# A minibinder against an archaeal DUF814 domain

The target surface covered by the binder centred on the short strand from T104 to V107 and the lysine-rich loop before it, F95 to G103. Around these lay the side chains of H42, F50, H87, F89 and F110, the loop at P46 and G47, and the helical residues S24, N27 and K75.

The target, an archaeal DUF814 domain-containing protein: MVKELKFREYFTSLGSLVLAGRNSKNNEEIVAQTEPEEIVLHTVKPGSPFVNIKDKKPTKQDILDAAIFCAKHSKDWRDNKEDVEVHIFKAKEIFKSKGMKEGTFGVKKFDVLKVKKFDIKKL

The starting minibinder, 75 residues long: EIDIEIKTPNFDLVIEEYDGEIIITLIVKNKSISEEEFEKLVKEAEELGLKNYAILSSDEDDEDIQIVFSLLLQQ

A model of the two together, with the target as the first chain:
Amino acid sequence: MVKELKFREYFTSLGSLVLAGRNSKNNEEIVAQTEPEEIVLHTVKPGSPFVNIKDKKPTKQDILDAAIFCAKHSKDWRDNKEDVEVHIFKAKEIFKSKGMKEGTFGVKKFDVLKVKKFDIKKL
Amino acid sequence: EIDIEIKTPNFDLVIEEYDGEIIITLIVKNKSISEEEFEKLVKEAEELGLKNYAILSSDEDDEDIQIVFSLLLQQ
């Protein structure tokens, strides 16, 4: 069961629900509650929420909106205030080897989207 | 099934079999390599036929660098 107090909740411009982790343990919970075909996002650099779009067929705008939210709450944005690169992948591509720390995951297959600083500033 | 773990003060190496692949996880501790050294390592591994999988970390204070490669098992 997912509680609102645990996750960041966002609605895209088209109304799709997006859940995001607040810390390492919370991101474990984000990943655990995904469905295989759902979209997940995380910045390329460390220190990002894991962001899950709770729509199995999100639009390109939903994905863009979620990527901007992901970047906005990332260490990369906080530190640099420049464009942020974001990984986009299906939850089924996530794996965890025994060497990986809490809140750290591997992803086998993904796309990369460069989120423009102009869009992140508007949020 | 392959399951090897080597831990040292400067790096950890985990080698395991997962879903038909050999997964090699190298953890370089205390940021002991530069971004340039990391990129070179990845490029050299790719030249040997290894894939570099993305490693995504939640920890903002993580000083370790994690590098994951895979080798597709014999077909």
């Amino acid at each position: 069961m997912v509680k609102e107090l645990k996750f960041r909740e966002y609605f895209t411009s088209l109304g799709s629900l997006v859940l995001a982790g607040r810390n390492s343990k919370n991101n474990e919970e984000i990943v655990a509650q995904t469905e295989p075909e759902e979209i997940v996002l995380h910045t390329v650099k460390p220190g990002s929420p894991f962001v899950n779009i709770k729509d199995k067929k999100p639009t390109k705008q939903d994905i863009l909106d979620a990527a901007i939210f992901c970047a906005k709450h990332s260490k990369d944005w906080r530190d640099n205030k420049e464009d942020v690169e974001v990984h986009i992948f299906k939850a089924k591509e996530i794996f965890k080897s025994k060497g990986m720390k809490e809140g750290t995951f591997g992803v086998k297959k993904f796309d990369v989207l460069k989120v423009k600083k102009f869009d992140i500033k508007k949020l | 099934e392959i399951d090897i773990e080597i831990k040292t003060p400067n790096f950890d190496l985990v080698i395991e079999e997962y879903d038909g692949e050999i997964i090699i996880t190298l953890i370089v501790k205390n940021k002991s390599i530069s971004e340039e050294e990391f990129e070179k390592l990845v490029k050299e591994a790719e030249e040997l036929g290894l894939k570099n999988y993305a490693i995504l970390s939640s920890d903002e204070d993580d000083e370790d660098i994690q590098i994951v490669f895979s080798l597709l098992l014999q077909q």

The structures were predicted, and every effect came from comparing computed interfaces rather than from measurement. Each round mutated the best binder so far, called the baseline.

## The binder's central strands

Round 1 combined I23V in strand 3, A54V in strand 4 and S58G in the following loop. The starting design had no reliable placement on the target, so the old residues had no assignable contacts. The predicted verdict on the variant was inconsequential. It could not be placed with confidence either, which left little to learn about these positions.

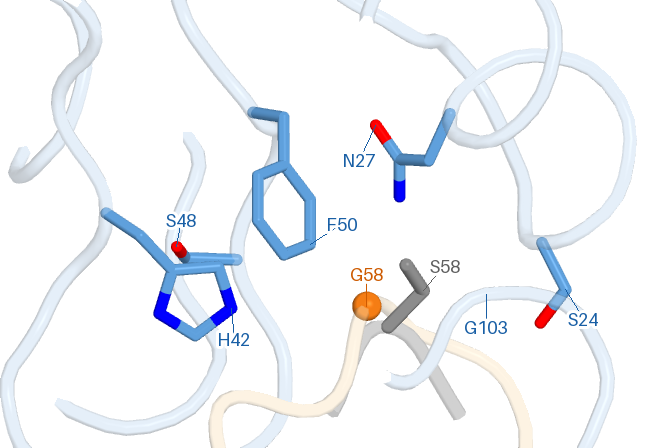
S58G near target S24, N27, F50 and G103, with the old side chain gray, the new one orange and target residues blue. In every panel, a dashed line is a polar contact in that particular model; the discussion ignores those that don't recur across predictions.

Round 2 tried I55K, replacing a strand 4 isoleucine whose partners were likewise undefined. Against the target, this made for an essentially unchanged binder in the model. The lysine lay against target T104, but that contact apparently added too little to matter.

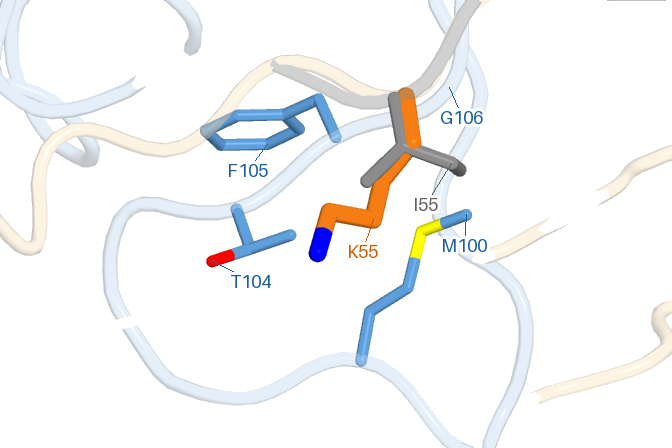
I55K beside target M100, T104, F105 and G106.

Round 3 introduced I27R, S58N and D59Y, again at positions with no established contacts. Per the model, the trio probably left recognition of the target as it was. The placement remained uncertain, and the starting design stayed the baseline.

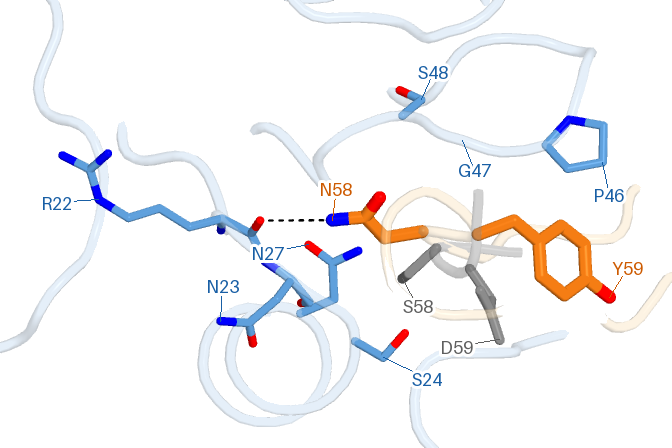
S58N and D59Y near target S24, N27, P46 and G47.

## The target loop from F95 to K101

Round 4 made Y18Q in strand 2, where the tyrosine had no known partner. The variant was predicted to be a stronger binder and became the baseline. The glutamine formed a hydrogen bond to the backbone of target K96, and the binder now had a defined interface. A flexible amide may have suited this loop's exposed backbone better than a bulky ring did.

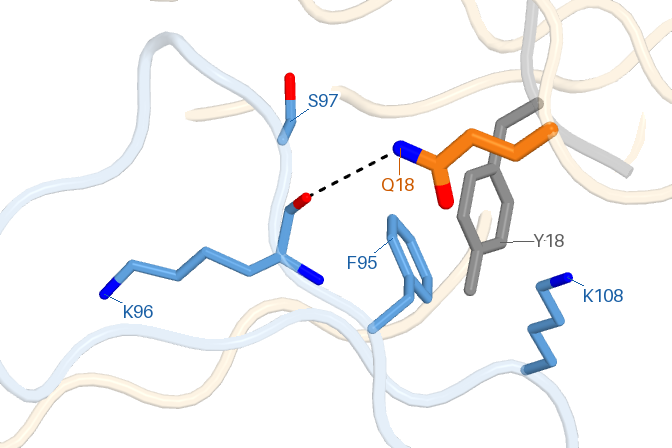
Y18Q with target F95, K96, S97 and K108.

Round 5 paired T25V with Q66Y. Binder T25 had rested on target S97 and hydrogen-bonded to it, while Q66, in strand 5, only grazed target M100 and T104. The pair raised predicted affinity over the baseline, and both were carried forward.

The tyrosine packed against target M100 and T104 and formed a hydrogen bond to the K101 backbone, whereas the valine only brushed S97 and M100. Binder V14 also gained contact with target K98, while I23 lost target F95. The ring offered a plausible explanation, but this round could not separate the two mutations.

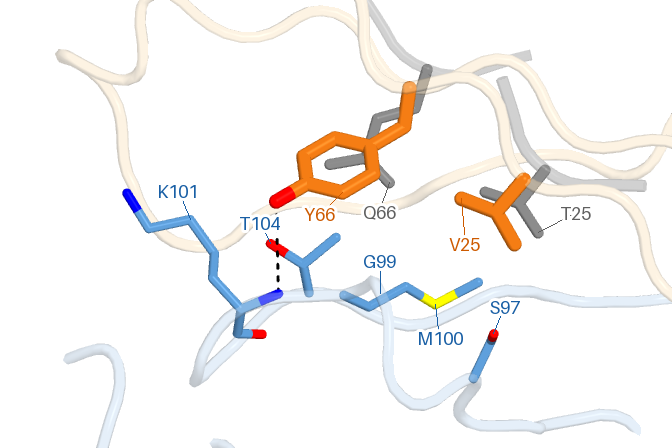
Q66Y and T25V with target S97, G99, M100, K101 and T104.

Round 6 tested V14H and D62N. The valine had lain against target K98, and the aspartate had formed a salt bridge with target K101. The model suggested that affinity stayed about where it was, so neither was kept. The histidine touched target G99 instead, and the asparagine held K101 through a hydrogen bond. A neutral polar group therefore seemed adequate at binder position 62.

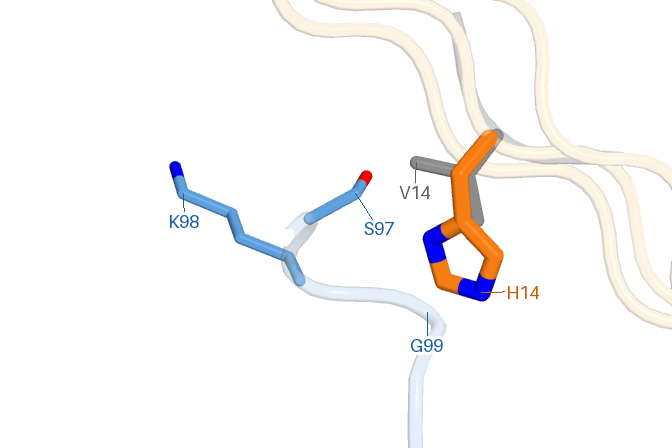
V14H beside target S97, K98 and G99.

## Binder strand 4 and the loop after it

Round 7 brought A54K, L56M and E60Q. Binder A54 and L56 made backbone hydrogen bonds with target V107 and F105 respectively, pairing the two strands. The alanine also touched target F110, and the leucine sat among target H42, F50, H87, F89 and V107. Binder E60 lay on target K75 and formed a salt bridge with R78. The computed verdict was no appreciable effect, and the baseline stood.

The methionine kept the leucine's partners, the lysine added target H87, and the glutamine kept K75 but lost the salt bridge. The preserved strand pairing and a similarly hydrophobic side chain at 56 probably accounted for the tolerance.

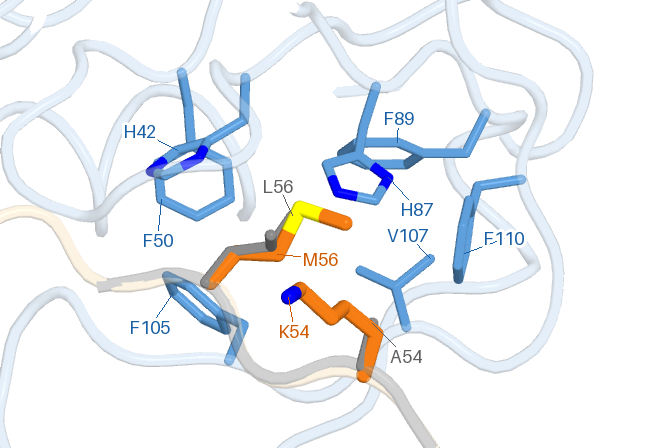
L56M and A54K among target H42, F50, H87, F89, F105, V107 and F110.

Round 8 combined E21R and S58P. The glutamate had formed a salt bridge with target K108. The serine had packed on target S24 and G103 and hydrogen-bonded to N27 and the G103 backbone, partly through its own main chain. The pair made for a far worse binder in the prediction and was discarded.

The model could no longer place the binder reliably. Arginine would have put a positive charge opposite K108, and proline lacks both serine's hydroxyl and a backbone NH. Either change, or both, could have been responsible.

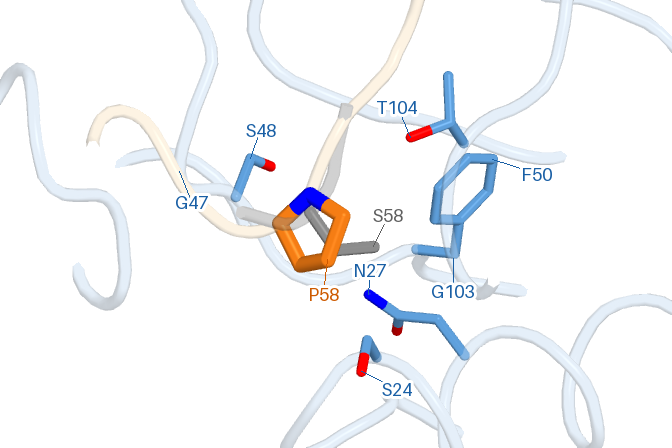
S58P near target S24, N27, F50, G103 and T104.

Round 9 made D62E, lengthening the acid that paired with target K101. Per the model, recognition probably remained intact, without a gain worth keeping. The salt bridge persisted, and binder D59 came to rest on K101 while Y66 lost its bond to that residue's backbone. The flexible lysine could presumably accommodate either length of acid.

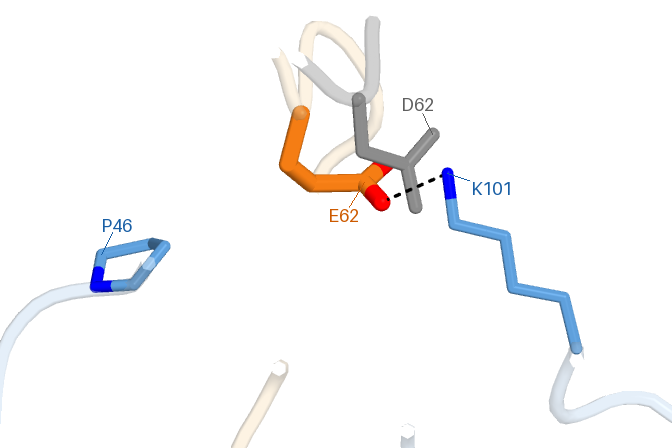
D62E with target P46 and K101.

## Around target M100 and T104

Round 10 tried Y66T, removing the ring that covered target M100 and T104 and hydrogen-bonded to the K101 backbone. The variant was predicted to be about as effective as the baseline, which kept its tyrosine. The threonine made no lasting contact with the target. The contacts did not explain why that loss cost nothing, and the result cautioned against crediting round 5 to the tyrosine alone.

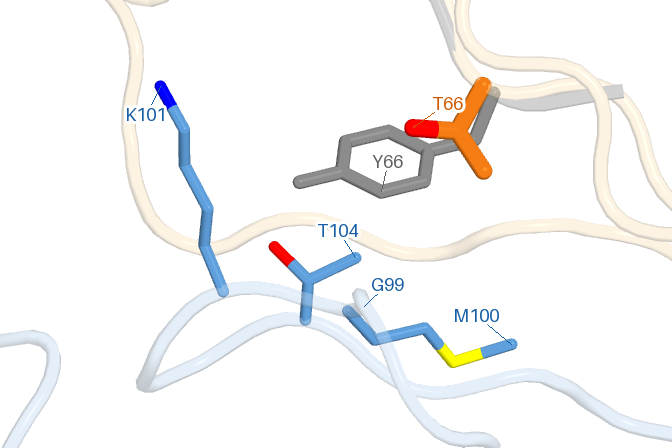
Y66T near target G99, M100, K101 and T104.

Round 11 made I55A. The isoleucine had skimmed target M100, T104, F105 and G106 without packing firmly on any. The mutation raised predicted affinity by a large margin and gave a new baseline.

The alanine itself only grazed target F105, but its neighbours shifted. Binder I23 regained target F95, binder S57 packed on target T104, and binder S58 traded several contacts for a hydrogen bond to target S24. The branched isoleucine had probably been in the way, and a methyl group let the paired strands settle. Lysine, also large, had brought no benefit here, though it was tested on the poorly placed starting design.

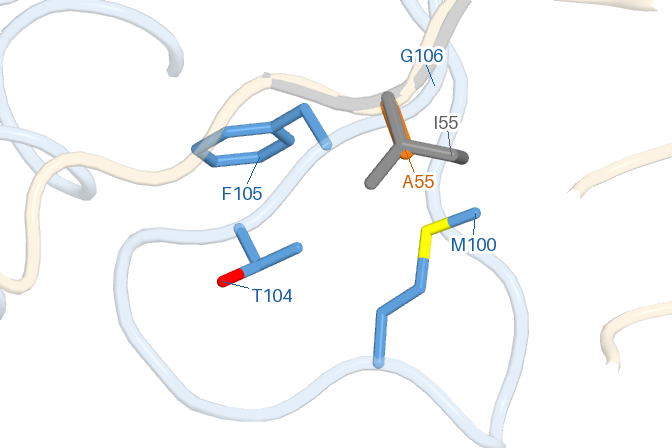
I55A beside target M100, T104, F105 and G106.

Round 12 tested Y66Q, restoring the original residue where the tyrosine still packed on target M100 and T104 and bonded to the K101 backbone. The model suggested that this left affinity lower than before, and the tyrosine stayed.

The glutamine made only glancing contacts with target G99, M100, K101 and T104, and binder D59 lost a salt bridge to K101. Since threonine had been tolerated earlier, the ring may have become more useful once A55 was in place. Alternatively, a long polar side chain may have fitted worse than a short one.

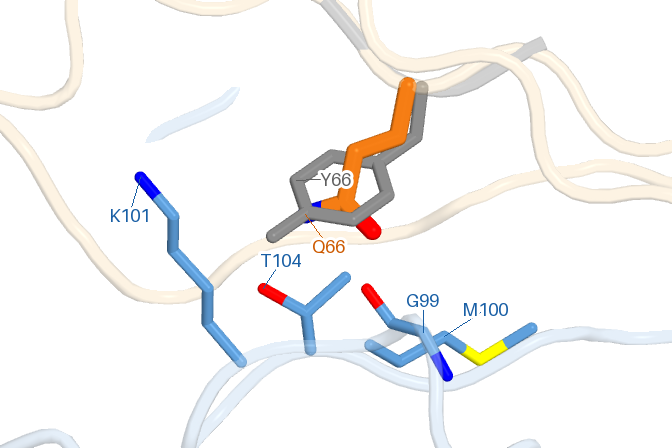
Y66Q with target G99, M100, K101 and T104.

## The flanks of the interface

Round 13 combined E21L, Y53F and A54I. Binder E21 had paired with target K108, Y53 had packed on target F95 and K108, and A54 had touched target F110 while bonding to the V107 backbone. The predicted verdict was detrimental, and the set was dropped.

The phenylalanine kept the tyrosine's partners, and the isoleucine added packing on target H87 and V107, but the leucine hardly reached K108. The lost salt bridge was a reasonable suspect, as in round 8, although position 21 was never changed alone.

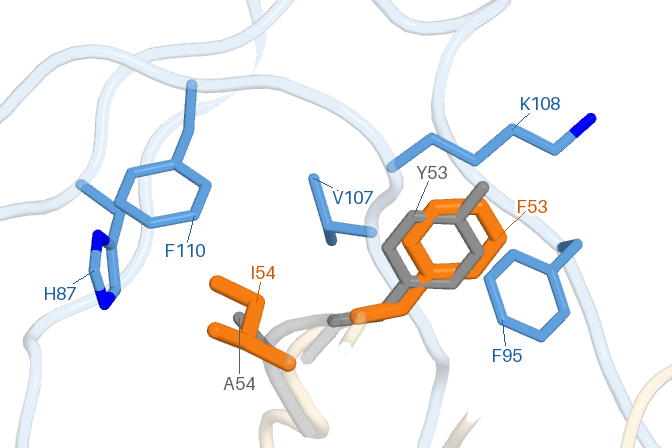
A54I and Y53F among target H87, F95, V107, K108 and F110.

Round 14 introduced I23V, E60D and Y66R. The isoleucine had rested on target F95, and the glutamate on target G47 and K75, with a salt bridge to R78. The tyrosine had held target M100, T104 and the K101 backbone. Together the three made for a worse binder in the model and were not kept.

The valine retained F95 and the aspartate lost only G47, while the arginine merely brushed G99, K101 and T104. This echoed the glutamine result at 66, and a positive charge beside K101 may also have hurt, but the blame could not be apportioned.

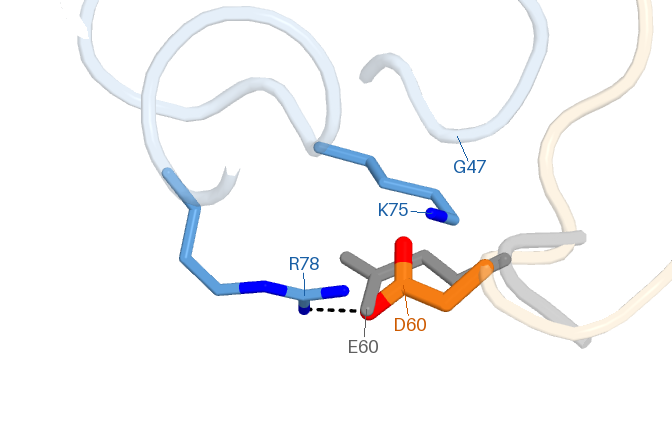
E60D with target G47, K75 and R78.

Round 15 made S57D, E60P and D62S. Binder S57 had hydrogen-bonded to target H42, G47 and T104 and packed on T104. Binder E60 still contacted target G47, K75 and R78, and D62 still formed its salt bridge with target K101. Per the model, the trio probably enhanced recognition, and it became the baseline.

The new aspartate took over the K101 salt bridge, touched target P46 and kept the bonds to G47 and T104, though not H42. The serine at 62 hydrogen-bonded to K101, and the proline lay on G47 and K75 without the R78 bridge. Moving the charge onto the strand and stiffening the loop may both have helped, but neither was tested separately.

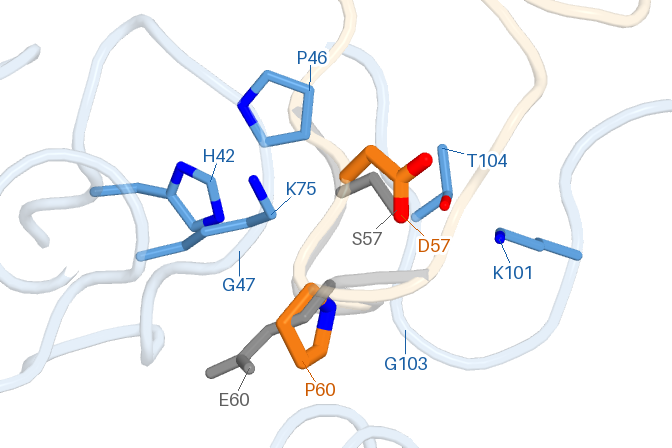
S57D and E60P with target H42, P46, G47, K75, K101 and T104.

Round 16 tried I65V and L72K, at two strand 5 positions with no persistent target contact. The variant was predicted to bind about equally well and was not adopted. Neither new side chain engaged the target, which probably explained the lack of effect.

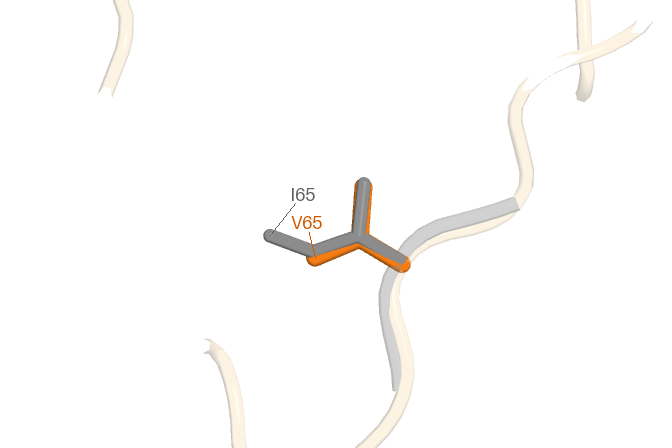
I65V, with no target residue close enough to be drawn.

## What the target wanted from a binder

The best design came from round 15 and carried Y18Q, T25V, I55A, S57D, E60P, D62S and Q66Y. It had a confidently modelled interface and was predicted to bind far better than the start.

Its sequence: EIDIEIKTPNFDLVIEEQDGEIIIVLIVKNKSISEEEFEKLVKEAEELGLKNYAALDSDPDSEDIYIVFSLLLQQ

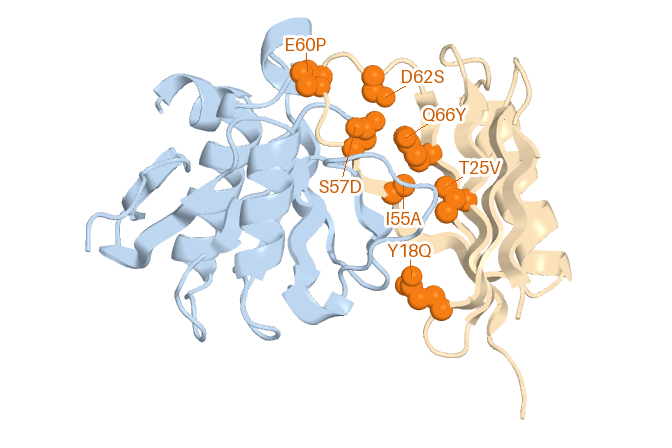
The whole final complex, with the target pale blue, the binder pale orange and the side chains that differ from the start as orange spheres.

The predictions favored a binder whose strand 4 paired with target F105 and V107. That strand worked best with alanine at 55, the largest gain traced to a single mutation, and with leucine or methionine at 56 in the target's aromatic pocket. Binder I23, Y53 and V68 covered target F95, and tyrosine was the best-supported choice at 66, against target K101 and T104.

Around this core, the favored design met the target's lysines with acids: binder D3 and E5 at K98, E21 at K108, and D57 and D59 at K101. Binder Q18 bonded to the target K96 backbone, and S58 to target N27 and G103. Binder positions 60 and 62 did not need a charge.

The predictions argued against bulk at 55 and against glutamine at 66 once A55 was present. With less certainty, because these came only in combinations, they also argued against arginine at 66, proline at 58 and removing the acid at 21.